The target is a bacterial DM2 domain-containing protein.

Target sequence: MANSALNQKLTPSRKLADVLGSSDPVSRAEAVKGLWDYVKKQDLQNPENRREILADDKLRPLFGKDKISMFEVGGIINSNLEGSKKSSGKKAA

Starting minibinder: SDEEQVRNVIMLIEAFIQILKRGKEPEEFVKDARERMEYLLEYLAERRGPAAARRILAELLAQ

Predicted complex (target, then binder):
Amino acid sequence: MANSALNQKLTPSRKLADVLGSSDPVSRAEAVKGLWDYVKKQDLQNPENRREILADDKLRPLFGKDKISMFEVGGIINSNLEGSKKSSGKKAA
Amino acid sequence: SDEEQVRNVIMLIEAFIQILKRGKEPEEFVKDARERMEYLLEYLAERRGPAAARRILAELLAQ
Repeated sequence: MANSALNQKLTPSRKLADVLGSSDPVSRAEAVKGLWDYVKKQDLQNPENRREILADDKLRPLFGKDKISMFEVGGIINSNLEGSKKSSGKKAA
Repeated sequence: SDEEQVRNVIMLIEAFIQILKRGKEPEEFVKDARERMEYLLEYLAERRGPAAARRILAELLAQ
């Protein structure tokens, strides 16, 4: 299976789990979908620059700042799934 | 770093493709995902060139 690493279930950080609504293991694809669903539900895409996501109270700890570019989402997800961004060079971003 | 962000953008594109191929997602999600992928692909083309972006997309779709 191509992309078995993308489908591997990993434990989300507390910050990511709060956004997803569950601390159950998830794949990177599931985390992407869950975060995006949250952003859409809370209407957090910046209407003046649709490439930006604004942080509400739940996203602020996860983002570490008041807004991010959508191009940063992958790095945030990788930093918040167990084993995705460890320095061992496994699935380096 | 630029290399790391490019790799992360490719991972996001791959994730959206996988979600759309597997899932029975609502039409609104599909439209939103395609818009996001357009921005991600534009970023990739800007950083690596349009030919490379097309090759990477084709490889991801072939999976």

All structures and effects on binding described here were computed rather than measured, and may be mistaken.

## Round 1: E14A + K24E + R36W

In the starting binder, E14 on helix 1 touched target N3 and L6, hydrogen bonding to N3, while loop residue K24 had no steady partner. Binder R36, on helix 2, lay against target W36 and M70 and hydrogen bonded to Q45.

By the model, the variant was about as likely to bind as the start, which remained the current lead. The new tryptophan touched target W36, Q45, I53, M70 and V73, whereas A14 only grazed L6 and E24 stayed free. Broader packing may have offset the lost hydrogen bonds.

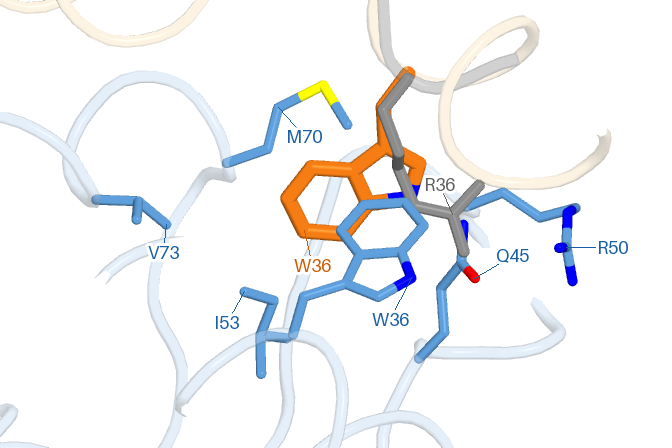
R36W near target W36, Q45, I53, M70 and V73, with the old side chain gray, the new one orange and target residues blue. Throughout, dashed lines are the polar contacts of just the one model drawn; a bond that most other predictions lack is treated as absent in the text.

## Round 2: Q18L + E25D

Binder Q18 rested on target L6 and hydrogen bonded to N7, and loop residue E25 lay along target K33 in a salt bridge.

The predicted chance of binding hardly moved, so neither substitution was kept. L18 retained target L6 without the bond to N7, and D25 still paired with K33. A few contacts elsewhere lapsed, but preserving these partners may have been enough.

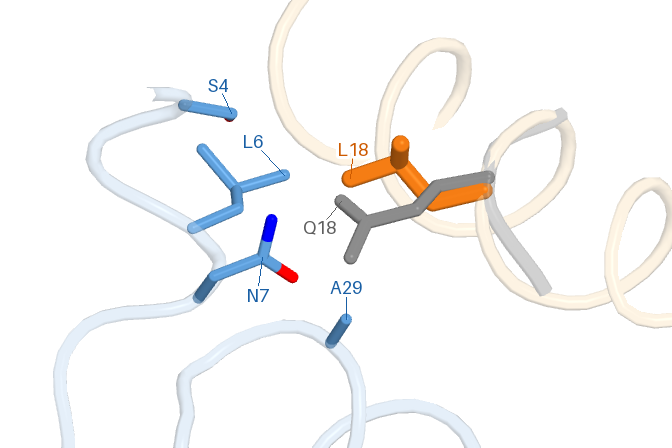
Q18L beside target L6, N7 and A29.

## Round 3: L12N + Q18Y + E59R

Binder L12, midway along helix 1, sat against target V32, V73 and G74. Q18 engaged target L6 and N7, and E59 on helix 3 made no lasting contact.

The model judged this combination more likely to bind, and it became the current lead. Y18 kept the hydrogen bond to target N7 while covering L6, N7 and A29. N12 only brushed the target, R59 stayed free, and binder M11 gained target V32. Tyrosine's broad ring and polar tip plausibly suited this mixed surface, although no substitution was isolated.

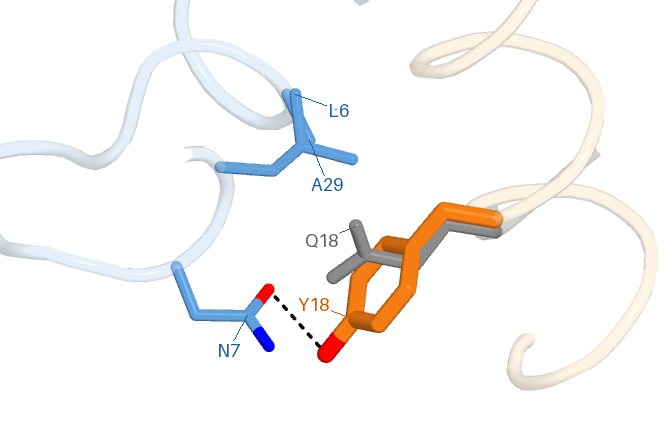
Q18Y beside target L6, N7 and A29.

## Round 4: I19L + E25I + L40Q

Binder I19 touched target A29 and K33, E25 paired with that same lysine, and L40 on helix 2 leaned on target F71.

Binding became far less likely in the model, and the variant was dropped. It could not be placed reliably on the target, so its contacts are unknown. Removing a charge partner for K33 and putting a polar amide beside F71 are both possible causes.

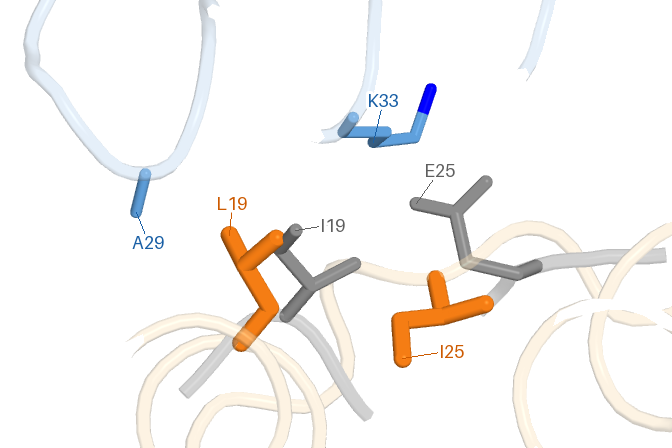
I19L + E25I near target A29 and K33.

## Round 5: M11L + K24R

Binder M11 reached across target L6, R28, V32 and G74, whereas K24 had no regular contact.

This pair was predicted to be much less likely to bind and was discarded. L11 held only target R28 and R24 found no partner, though binder Y39 gained target F71. In this setting, branched leucine may have been unable to follow the surface as the longer, flexible methionine had.

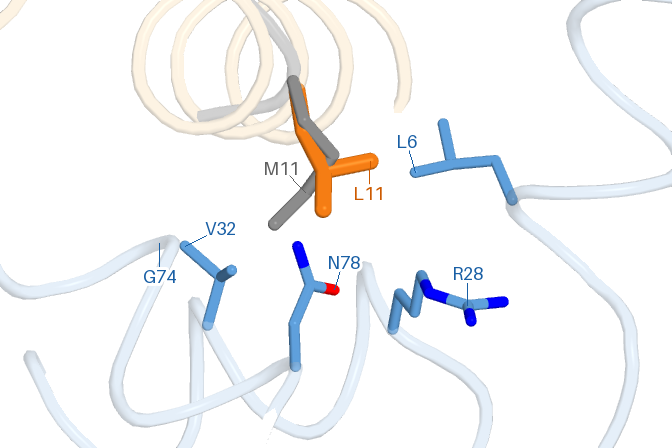
M11L among target L6, R28, V32 and G74.

## Round 6: Q5M + M11L + Y39W

M11, with its spread over target L6, R28, V32 and G74, was replaced again. Binder Q5 had rested on target F71, and Y39 on target R50, R51 and M70.

The modelled likelihood of binding fell sharply, leaving the current lead in place. M5 and W39 kept their predecessors' partners, but L11 merely skimmed target N78. Lost packing at position 11 was again a reasonable suspect, though the other substitutions could have contributed.

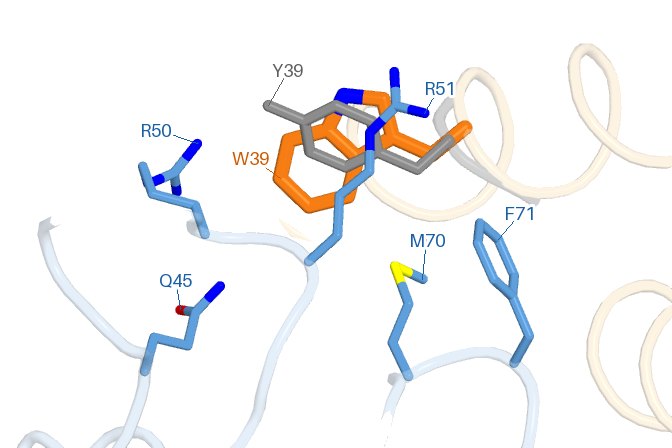
Y39W beside target R50, R51 and M70.

## Round 7: E25D + E28M + Y39K

Binder E25 and E28 formed salt bridges with target K33 and K40, respectively, and Y39 lay against target R50, R51 and M70.

The model rated the variant far less likely to bind, and it was set aside. No dependable bound arrangement emerged. Since E25D had been tolerated earlier, suspicion falls on losing the acid at 28 or placing a lysine beside the target's arginines, where like charges would repel.

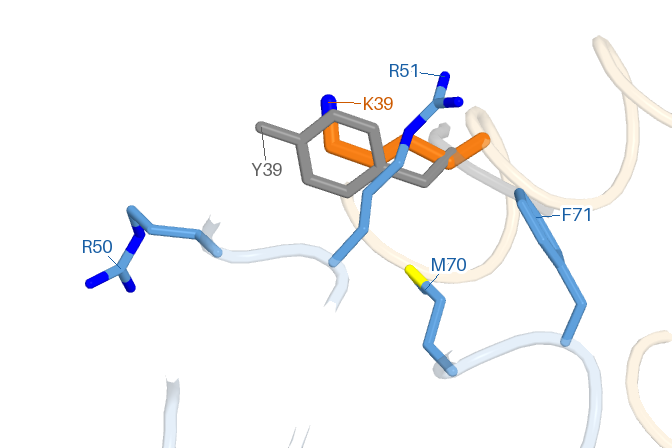
Y39K near target R50, R51, M70 and F71.

## Round 8: E28W + E35I

Both substitutions removed acids from helix 2, where E28 had paired with target K40 and E35 with target R50.

The result was less likely to bind, by the model, and was not carried forward. W28 still lay against target K40, while I35 had no steady contact. Nonpolar side chains probably made poor replacements for negative charge along this basic surface.

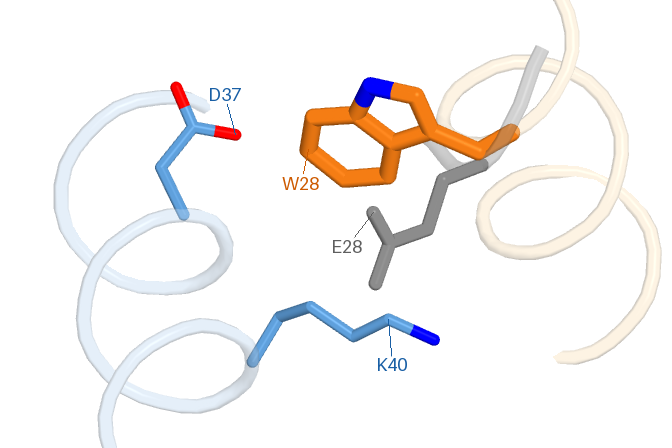
E28W beside target D37 and K40.

## Round 9: I19F

Binder I19, toward the end of helix 1, contacted target A29 and K33.

This substitution alone raised the predicted likelihood of binding and joined the current lead. F19 kept both partners and added target E30, although binder Y18 stopped packing against target N7 and A29. The wider ring likely covered this stretch of target helix better, since even charged residues offer carbon atoms to pack against.

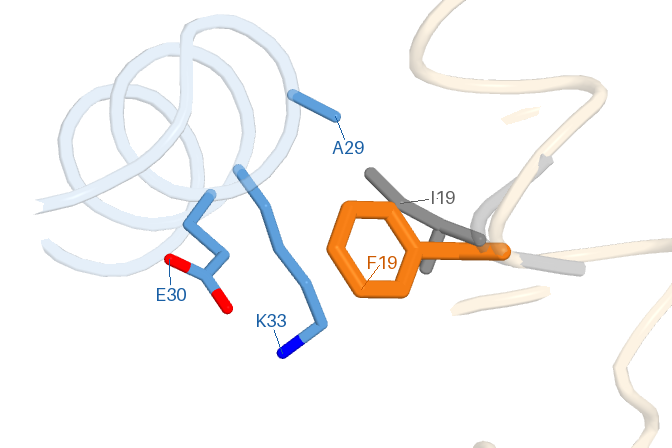
I19F against target A29, E30 and K33.

## Round 10: F19S + E28H + R36L

Binder F19 covered target A29, E30 and K33, while E28 now only grazed target K40. R36 lay on target W36 and hydrogen bonded to Q45.

The variant came out far less likely to bind in the model and was rejected. Its position on the target was too uncertain to assign contacts. Serine presumably gave up the ring's coverage, and leucine could not reproduce arginine's polar bond, but the effects cannot be separated.

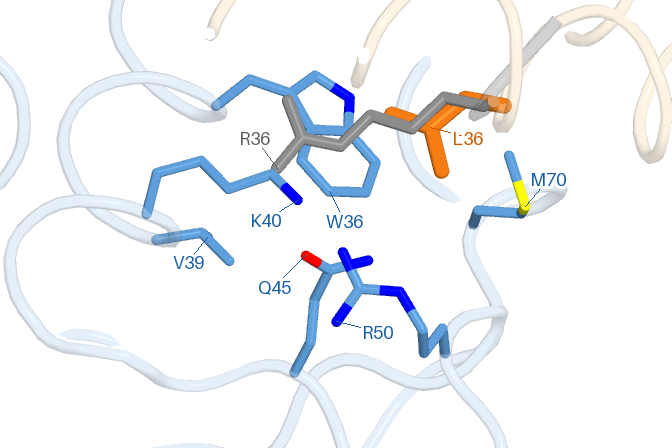
R36L near target W36, Q45 and M70.

## Round 11: E42D + E46Y

Further along helix 2, binder E42 made a salt bridge with target R51, which E46 touched only lightly.

The model saw little difference in the chance of binding, and the current lead stood. Neither new residue held a contact with the target. The bridge from position 42 thus seemed dispensable, as ion pairs exposed to water often are.

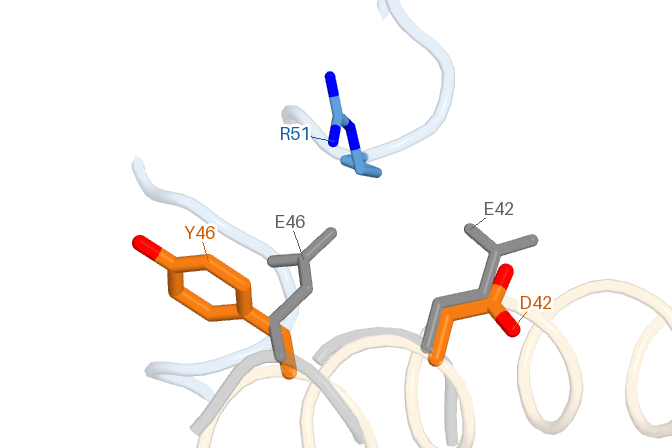
E42D + E46Y beside target R51.

## Round 12: Y39E

The ring of binder Y39 lay across target R50, R51 and M70.

With glutamate there, predicted binding was about equally likely, so tyrosine stayed. E39 formed a salt bridge with target R51 and still touched M70, while binder E35 lost its bridge to R50. Charge attraction may have compensated for the missing ring, consistent with the poor showing of the lysine variant in round 7.

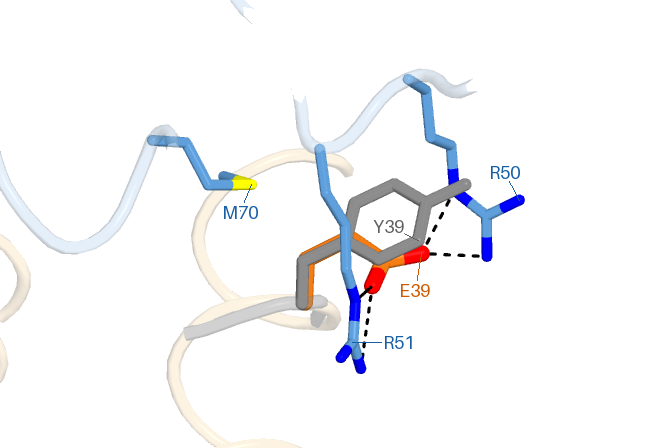
Y39E beside target R50, R51 and M70.

## Round 13: E14F + F29Y + R36L

Binder E14 hydrogen bonded to target N3 and touched L6, F29 rested on target K33, and R36 engaged target W36 and Q45.

Together these substitutions made binding much less likely, by the model, and none was kept. Y29 touched target K33, W36 and K40 and hydrogen bonded to D37, including its backbone. However, F14 made only glancing contact, L36 lay on target M70 and F71 instead, and binder E42 lost its bridge. The binder may have shifted into a poorer fit. R36L had now appeared in two large setbacks, though never alone.

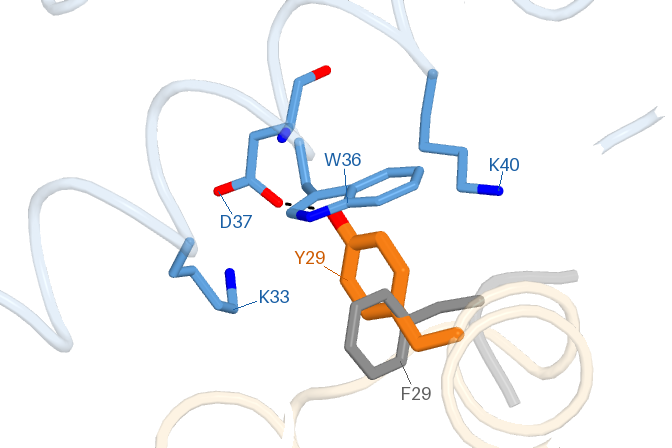
F29Y near target K33, W36, D37 and K40, with the old binder laid onto the new pose.

## Round 14: E4A + F19H

Binder E4 had no stable partner, while F19 spanned target A29, E30 and K33.

The computed prospect of binding was essentially unchanged, and so was the current lead. A4 stayed free. H19 touched target A29 and K33 and hydrogen bonded to the A29 backbone, while binder Y18 regained A29. A smaller ring with a polar bond could apparently stand in for phenylalanine.

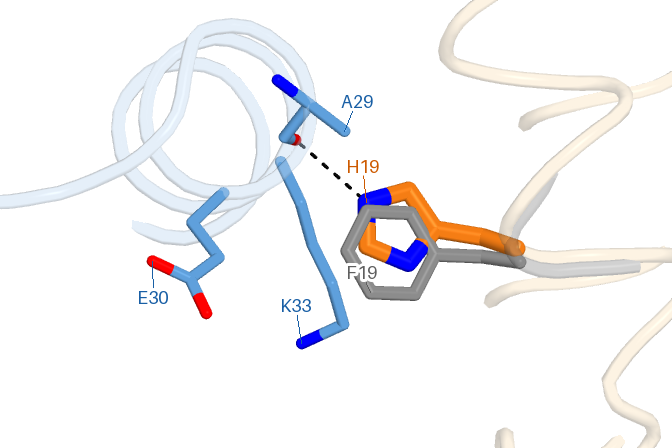
F19H against target A29, E30 and K33.

## Round 15: F16D

In the current lead, binder F16 on helix 1 leaned against target W36.

The model found the variant roughly as likely to bind, and it was not adopted. D16 made no steady contact. Nearby, binder M11 traded target V32 for N78, R36 gained target M70 but lost its bond to Q45, and L40 left M70. These contacts do not clearly explain why so drastic a substitution was tolerated.

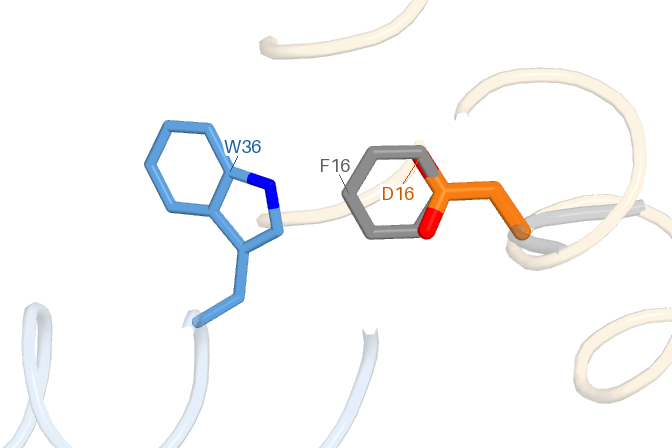
F16D beside target W36.

## Round 16: E35L + Q63M

Binder E35 had been the salt bridge partner of target R50, and the terminal Q63 just brushed target N3.

Binding was predicted to be less likely, so the pair was dropped. L35 had no lasting contact, and M63 still only brushed N3. As in round 8, a nonpolar residue at 35 accompanied a decline. Negative charge in this region may matter more than the particular bridge, which vanished without evident cost in round 12.

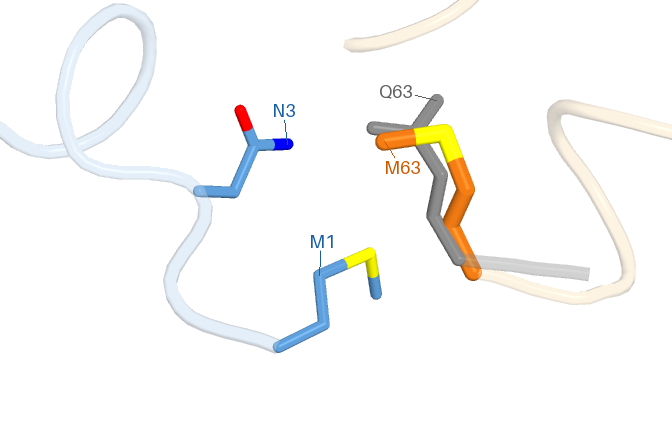
Q63M near target M1 and N3.

## Round 17: N8G + M11L

Binder N8 lay over target G74 and G75 and hydrogen bonded to N78. One helical turn away, M11 touched target R28, V32, G74 and I77.

By the model, this design was more likely to bind, and it became the current lead. G8 only skimmed the target glycines, while L11 held target R28, V32 and G74, a fuller fit than in rounds 5 and 6. Binder R36 gained target M70, and Y39 gained F71. Removing the side chain at 8 may have let the helix settle so that leucine could reach, although F19 had also arrived since those rounds. A substitution's value can depend on its neighbors.

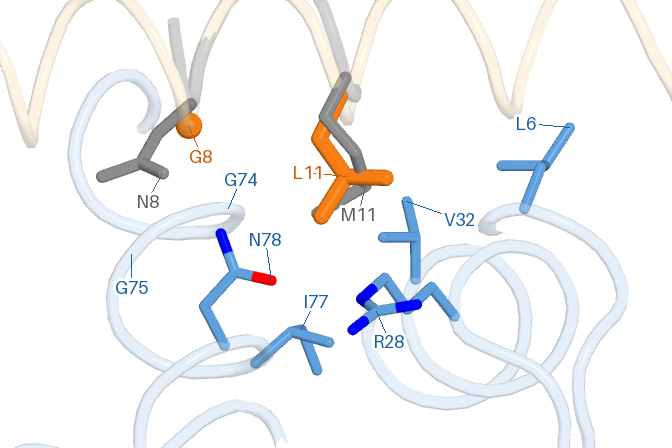
N8G + M11L near target R28, V32, G74, G75 and N78.

## Round 18: A15E

The small side chain of binder A15 nestled against target A29 and V32.

Glutamate made the design far less likely to bind in the model, and alanine was retained. E15 kept those partners and added a salt bridge with target R28. Yet binder L11 lost target V32, N12 lost a hydrogen bond to target W36, and F19 lost E30. The larger, charged residue probably crowded a tight spot and disturbed helix 1.

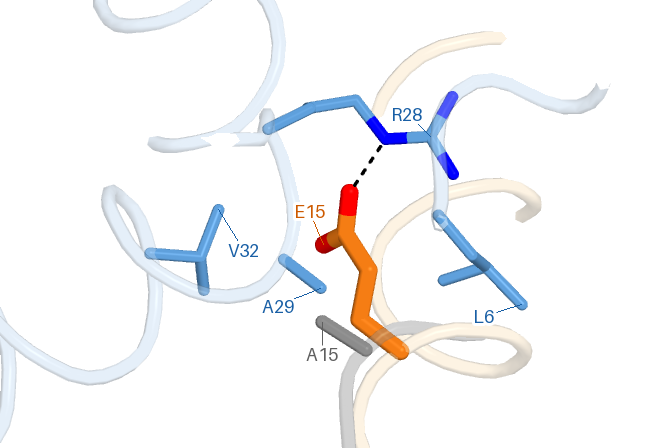
A15E among target R28, A29 and V32.

## Round 19: Q5V

Near the start of helix 1, binder Q5 rested on target F71.

The predicted likelihood of binding stayed about level, and glutamine remained. V5 also touched F71, while binder Y39 lost target R50. This position seemed to need only some side-chain surface against the target's ring.

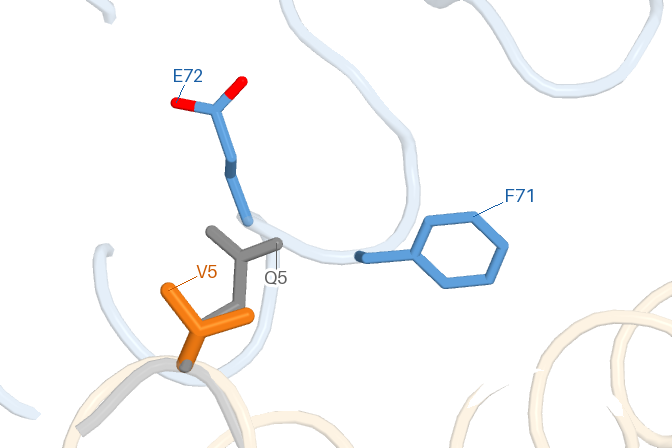
Q5V beside target F71 and E72.

## The final design and what the predictions favor

The best design came from round 17 and carried N8G + M11L + L12N + Q18Y + I19F + E59R. By the model, it was far more likely to bind than the start, with a confidently predicted interface.

Final sequence: SDEEQVRGVILNIEAFIYFLKRGKEPEEFVKDARERMEYLLEYLAERRGPAAARRILARLLAQ

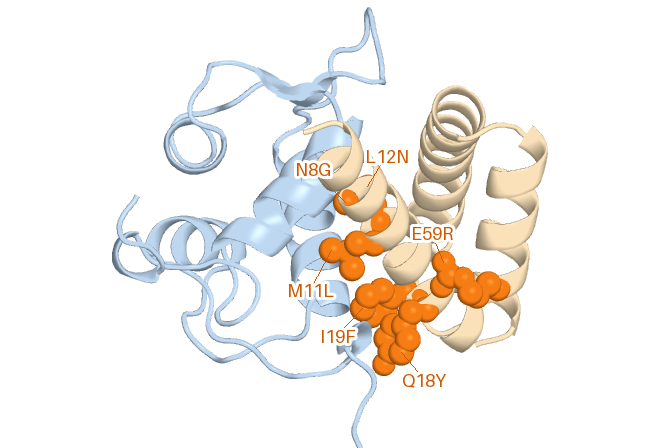
The final complex, with the target pale blue, the binder pale orange and side chains that differ from the start as orange spheres.

On binder helix 1, the predictions favor a close fit around target A29, V32 and G74. That means a small residue such as alanine at 15 and a nonpolar one at 11, either methionine or leucine accompanied by glycine at 8. They also favor a ring at 19 over target A29 and K33, where phenylalanine gave the only gain traced to a single substitution. Tyrosine at 18, against target L6, and asparagine at 12, bonded to target W36, have support only as part of a combination.

On the loop and helix 2, the predictions favor acids at 25, 28 and 35 facing target K33, K40 and R50, alongside the untested D32. A large side chain at binder position 36 appears useful for reaching target W36 and Q45, while position 39 accepts tyrosine or glutamate. Binder Q5, V9, Y39, L40 and Y43 supply the packing around target F71. Positions 5, 16, 42 and 46 showed room for variation.

The clearest thing to avoid is glutamate at 15, despite the salt bridge it offers. Combined substitutions also caution against nonpolar replacements for the acids at 25, 28 and 35, leucine at 11 with N8 still present, serine at 19, leucine at 36, lysine at 39 and glutamine at 40.